# Nanobody replacements against a Paenibacillus PAS domain protein

The target was a PAS domain S-box-containing protein from an unclassified Paenibacillus.

Target sequence: MSILITDKDRRIEYISPYFTEVTGYSKEEILGKTPSLLKTDKTRRETYNQLNDMLEAGGRWHFVNRKKNGEEYTEAVLVSSIKNESGEVTHYVGIKEDISEYKRMKKELSDQLYFTSVR

Starting nanobody: QVQLVESGGGLVQPGGSLRLSCAASGFTFSKYAMGWFRQDPGKEREFVAALSYDGGNTAYADSVKGRFTISRDNAKNTLYLQMNNPKPEDTAVYYCARGISGFPFRPKDEYDYWGQGTQVTVSS

Every structure and every change in binding described here was predicted by computation, not measured.

## CDR1 and the acidic residues of CDR3

The first mutant changed the nanobody's Tyr32 to Glu, in CDR1, where the tyrosine only grazed target residues Asn49, Asn52 and Asp53. The replacement was predicted to strongly disfavor complex formation, so the starting design remained the baseline, the best design so far. The mutant could not be placed reliably on the target. A new negative charge near Asp53 may have been repelled, or the ring may have supported the nanobody's loops.

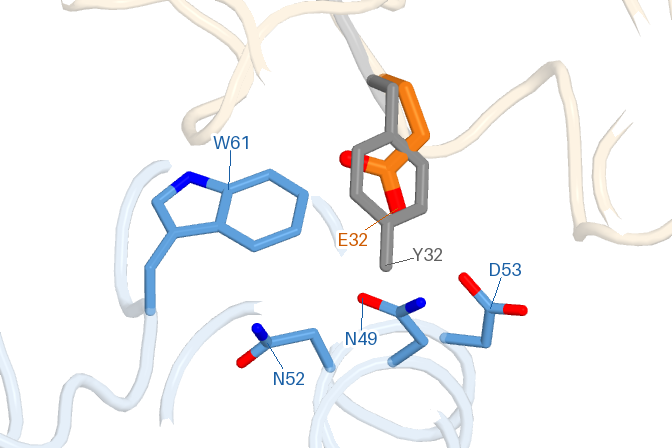
Tyr32 to Glu, overlaid on the earlier pose, with the old side chain in gray, the new one in orange, and target Asn49, Asn52, Asp53 and Trp61 in blue. In every panel, a dashed line is a polar contact in that particular model; the text goes by what most predictions agree on, which may be fewer bonds.

Next came Asp109 to His in CDR3. The aspartate lay against target Ser36 and hydrogen-bonded to it, and also made a backbone hydrogen bond with target Lys39. In this mutant, predicted binding was diminished. No dependable binding position emerged, perhaps because a bulkier, mostly neutral ring could not accept the serine's hydrogen bond as the carboxylate had.

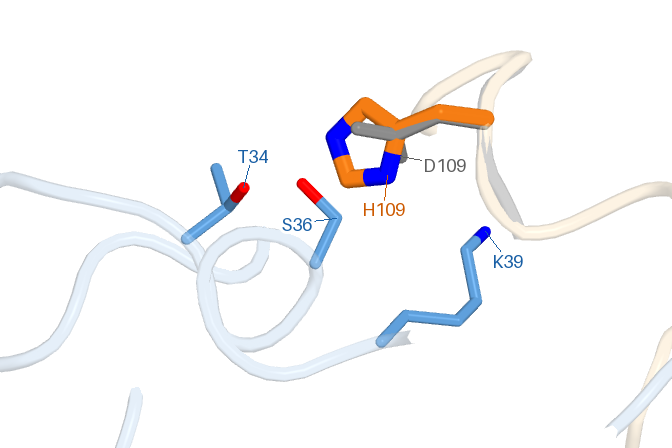
Asp109 to His, overlaid on the earlier pose, with target Thr34, Ser36 and Lys39.

The neighboring replacement, Glu110 to Thr, altered a residue that formed a salt bridge with target Arg10. Computed affinity showed a large decline from the baseline, and the arrangement of the complex became uncertain. Threonine, short and uncharged, presumably left the arginine without its partner.

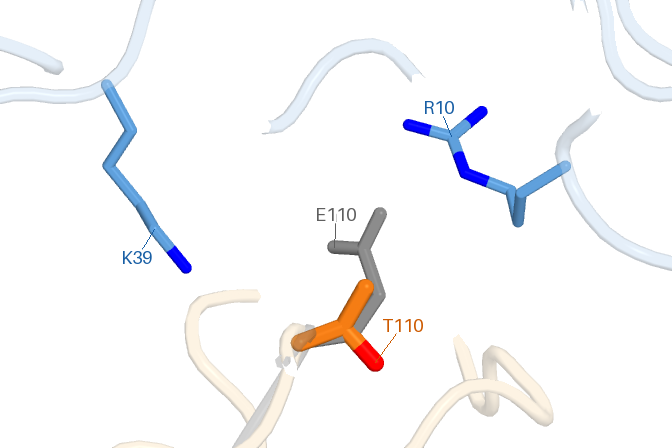
Glu110 to Thr, overlaid on the earlier pose, with target Arg10 and Lys39.

## CDR2 and CDR3 on and around the target's strands

In CDR2, Asn57 to Ser changed a residue that hydrogen-bonded to target Lys83. The predicted effect was weaker binding, with no well-defined complex. Serine can also form hydrogen bonds, but it may have been too short to reach the lysine.

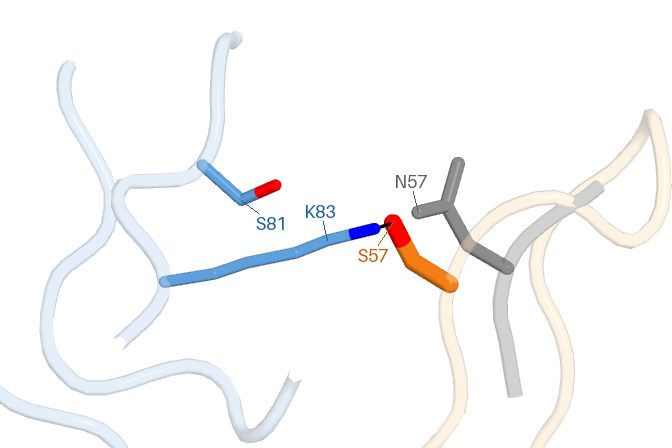
Asn57 to Ser, with target Ser81 and Lys83.

Back in CDR3, Asp109 to Glu lengthened the acid that contacted target Ser36 and Lys39. Predicted affinity went down sharply, and the mutant had no trustworthy placement. Keeping the charge was evidently not enough. Together with the histidine result, this suggested that the site depended on the compact geometry of aspartate.

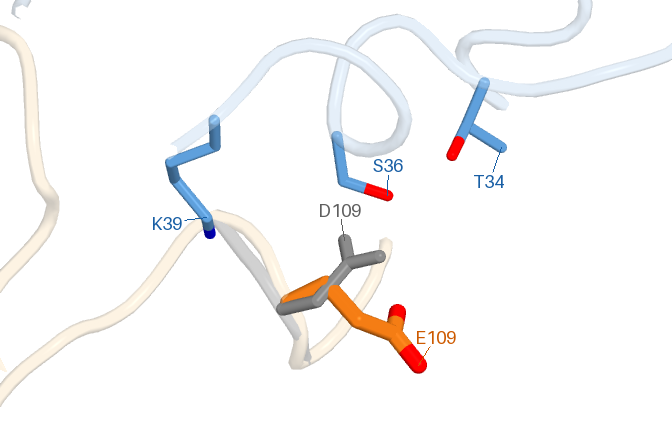
Asp109 to Glu, overlaid on the earlier pose, with target Thr34, Ser36 and Lys39.

Pro104 to Asn replaced a CDR3 residue that only brushed target Tyr92. By the prediction, it disfavored complex formation and left the docking unresolved. So slight a contact did not explain the loss. Proline restricts the backbone, and it may have held the flanking Phe103 and Phe105 in position against the target.

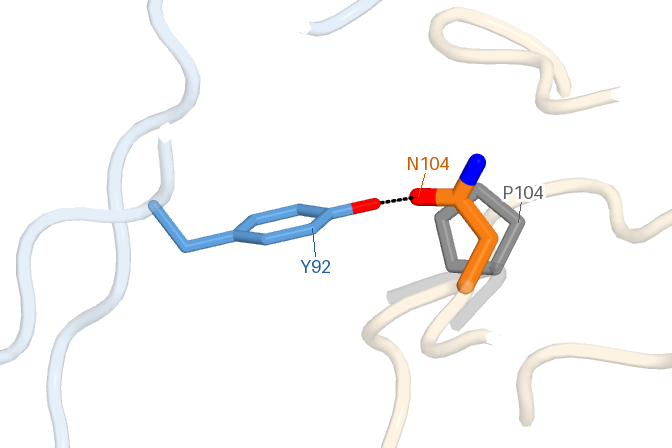
Pro104 to Asn, with target Tyr92.

Ile100 to Thr put a smaller, more polar side chain where CDR3 rested on target Lys39 and Phe63. Modelled binding was greatly diminished, and no convincing complex formed. Threonine kept the branched shape but probably offered too little hydrocarbon surface to cover the phenylalanine ring.

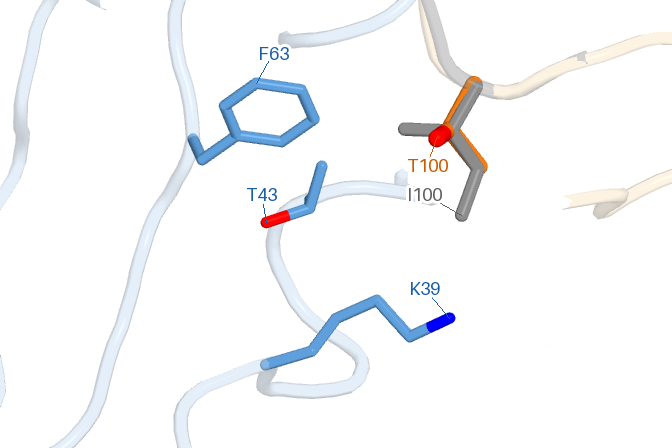
Ile100 to Thr, overlaid on the earlier pose, with target Lys39, Thr43 and Phe63.

A double mutant, still built on the starting design, combined Phe103 to Met with Glu110 to Asp. In CDR3, the phenylalanine had packed against target Val79, Ser80 and Tyr92, and the glutamate had paired with target Arg10. Computed affinity showed a large improvement over the baseline, and both replacements were carried forward.

Met103 touched Val79 and Tyr92, while Asp110 kept the salt bridge. Elsewhere, nanobody Lys31 gained contact with target Ala57, and nanobody Tyr113 with target Lys42. The nanobody also lost the contact from Ile100 to target Lys39 and the hydrogen bond from Asp109 to target Ser36. A flexible hydrophobic side chain and a shorter acid may have let the loop settle more comfortably, but neither replacement was tried alone, so the credit could not be divided.

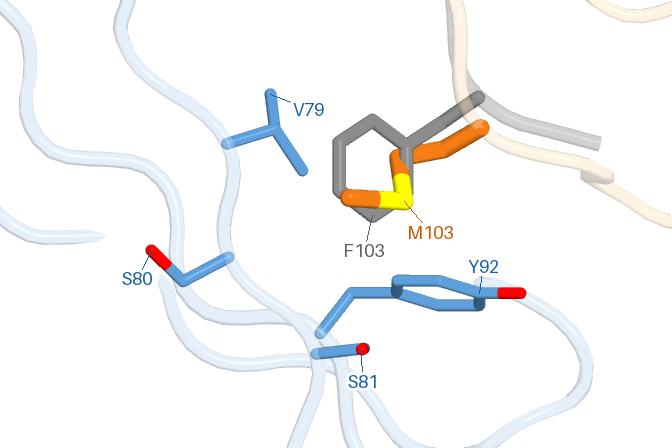
Phe103 to Met, with target Val79, Ser80, Ser81 and Tyr92.

## Polar contacts of CDR1 and CDR3

Lys31 to Asp reversed a charge in CDR1. The lysine had hydrogen-bonded to the backbone of target Asn52, Asp53 and Leu55, and had lain against Asp53, Leu55 and Ala57. The expected effect was much weaker binding than in the new baseline. The nanobody shifted, leaving Asp31 in only glancing contact with target Trp61. Its Thr28 lost hydrogen bonds to target Asp53, and its Tyr53 came away from target Gly58. The lysine had probably capped backbone carbonyls at the end of a target helix, a site that suits a positive hydrogen-bond donor and repels a carboxylate.

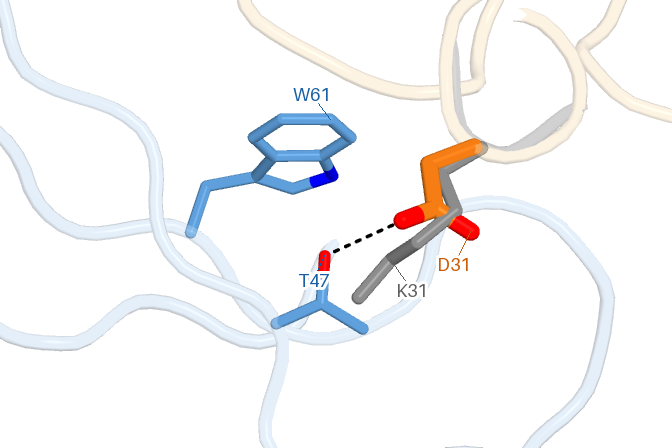
Lys31 to Asp, with the earlier nanobody overlaid on the new pose, beside target Thr47 and Trp61.

Another mutant paired Phe27 to Tyr in CDR1 with Asp109 to Leu in CDR3. Phe27 had scarcely reached target Asp53, whereas Asp109 still touched target Ser36 and kept its backbone bond with Lys39. The pair was predicted to strongly disfavor complex formation and gave no reliable structure of the complex. A nonpolar leucine at the sensitive position 109 was a plausible cause, although the added hydroxyl at 27 could not be ruled out.

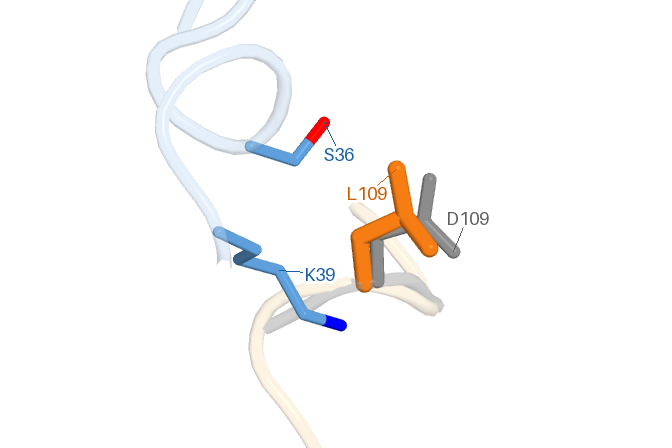
Asp109 to Leu, overlaid on the earlier pose, with target Ser36 and Lys39.

Asp110 to Asn exchanged the CDR3 partner of target Arg10 for a neutral amide of almost the same shape. Predicted binding was greatly diminished, and the nanobody's position became uncertain. Both acids had formed the salt bridge and both neutral residues had fared poorly, which pointed to negative charge as the requirement here.

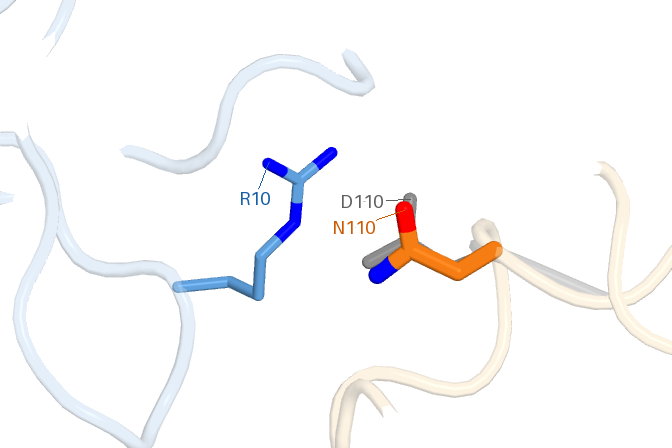
Asp110 to Asn, overlaid on the earlier pose, with target Arg10.

## The hydrophobic patch and the loops around it

Ser101 to Met placed a longer, nonpolar side chain where CDR3 touched target Trp61. Predicted affinity went up, and this mutant became the baseline. Met101 kept the contact with Trp61 and also reached target Phe63, Val77 and Val79, although Met103 lost contact with target Val79 and Tyr113 with target Lys42. The methionine probably buried hydrophobic strand surface that serine had been too small to cover.

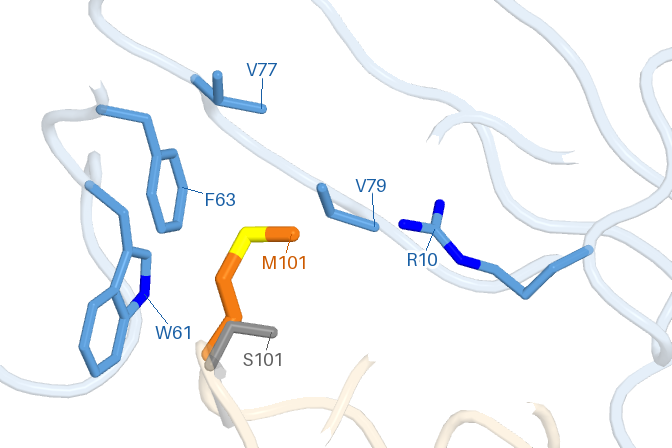
Ser101 to Met, with target Arg10, Trp61, Phe63, Val77 and Val79.

At the base of CDR3, Arg98 to Tyr changed a residue in marginal contact with target Asn49. Computed affinity declined steeply from the baseline, with no credible binding position. The direct contact did not account for this. An arginine at this position often braces CDR3, so the loop's shape may have suffered.

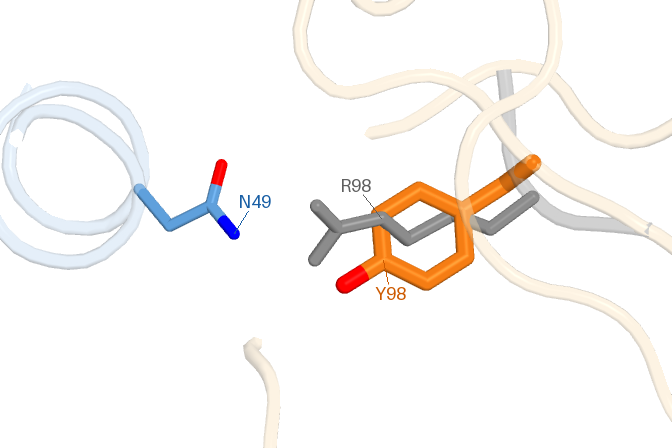
Arg98 to Tyr, overlaid on the earlier pose, with target Asn49.

In CDR2, Gly56 to Pro replaced a flexible residue that made a backbone hydrogen bond with target Lys83. The predicted effect was stronger binding, and the replacement joined the baseline. Pro56 itself made no consistent contact with the target, while Met103 regained its packing against target Val79. The benefit therefore seemed indirect, possibly from stiffening CDR2 in a shape suited to binding.

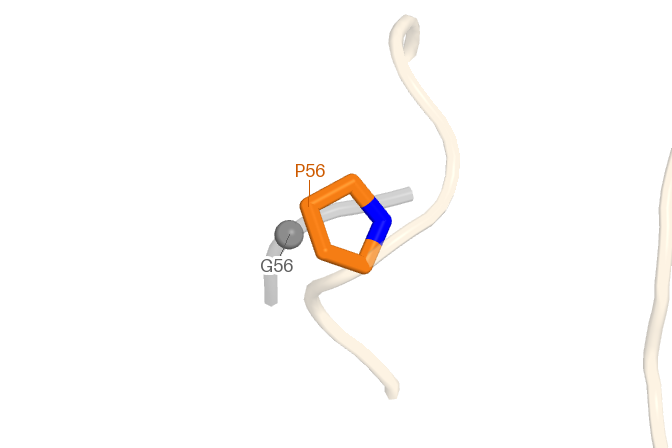
Gly56 to Pro, with no target residue near enough to be drawn.

Ile100 to Asn introduced an amide where CDR3 leaned on target Phe63. Predicted affinity fell a long way, and the mutant could not be positioned with confidence. As with threonine, a polar group was probably a poor substitute for hydrocarbon against the aromatic ring.

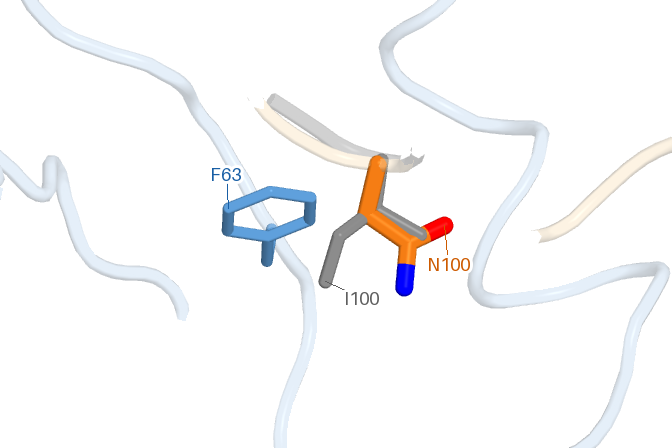
Ile100 to Asn, overlaid on the earlier pose, with target Phe63.

Lys31 to Ile in CDR1 was combined with Tyr113 to Lys in CDR3. In the baseline, Lys31 bonded to the backbone of target Asn52 and Leu55 and lay along Asp53, Leu55 and Ala57. Tyr113 rested on target Glu46 and hydrogen-bonded to both it and Asn49. Together, the replacements were predicted to strongly disfavor complex formation. The nanobody moved, Ile31 settled against target Trp61, and Lys113 found no lasting partner, despite the opposite charge offered by Glu46. Lost hydrogen bonds at either site could have been responsible.

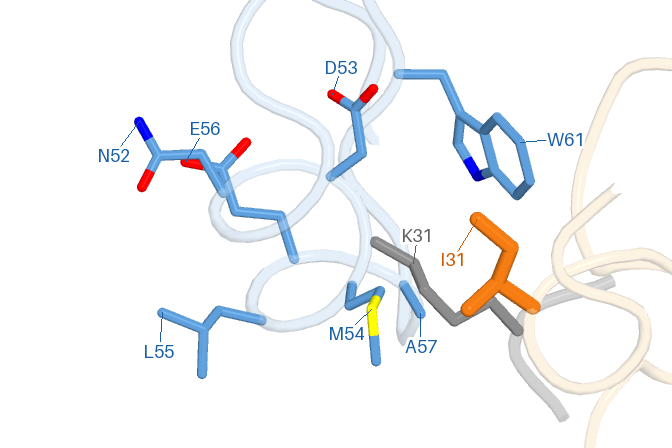
Lys31 to Ile, with target Asn52, Asp53, Leu55, Ala57 and Trp61 among the residues shown.

## The interface as a whole

The best design carried Gly56 to Pro, Ser101 to Met, Phe103 to Met and Glu110 to Asp. It was predicted to bind far better than the starting nanobody, with moderate confidence in the modelled interface.

Final nanobody: QVQLVESGGGLVQPGGSLRLSCAASGFTFSKYAMGWFRQDPGKEREFVAALSYDGPNTAYADSVKGRFTISRDNAKNTLYLQMNNPKPEDTAVYYCARGIMGMPFRPKDDYDYWGQGTQVTVSS

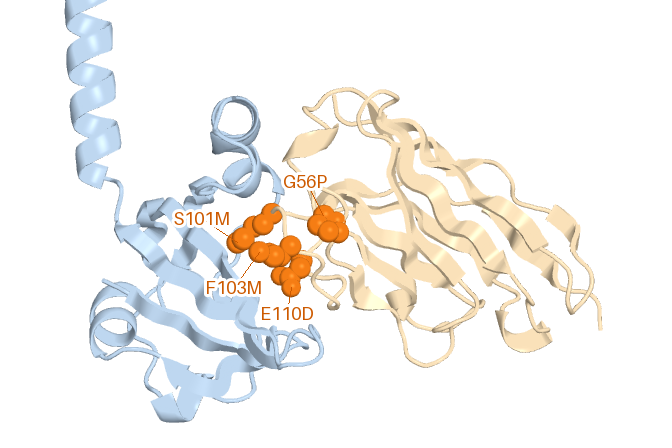
The whole final complex, with the target in pale blue, the nanobody in pale orange, and the side chains that differ from the start as orange spheres.

The predictions favored a hydrophobic CDR3 spread over the target's strands. Ile100 covered target Phe63, Met101 reached across target Trp61, Phe63, Val77 and Val79, and Met103 and Phe105 met target Val79 and Tyr92. Around this core, they favored specific polar partners: an acid at 110 for target Arg10, aspartate at 109 beside target Ser36, lysine at 31 for the backbone at the helix end, and asparagine at 57 for target Lys83. Tyr113 added hydrogen bonds to target Glu46 and Asn49, although it was never tested alone.

The predictions also favored prolines at 56 and 104 and the retention of Tyr32 and Arg98, even though these nanobody residues had little direct contact with the target. The changes to avoid were a polar side chain at 100, a neutral one at 110, a larger one at 109, and an acid at 31 or 32.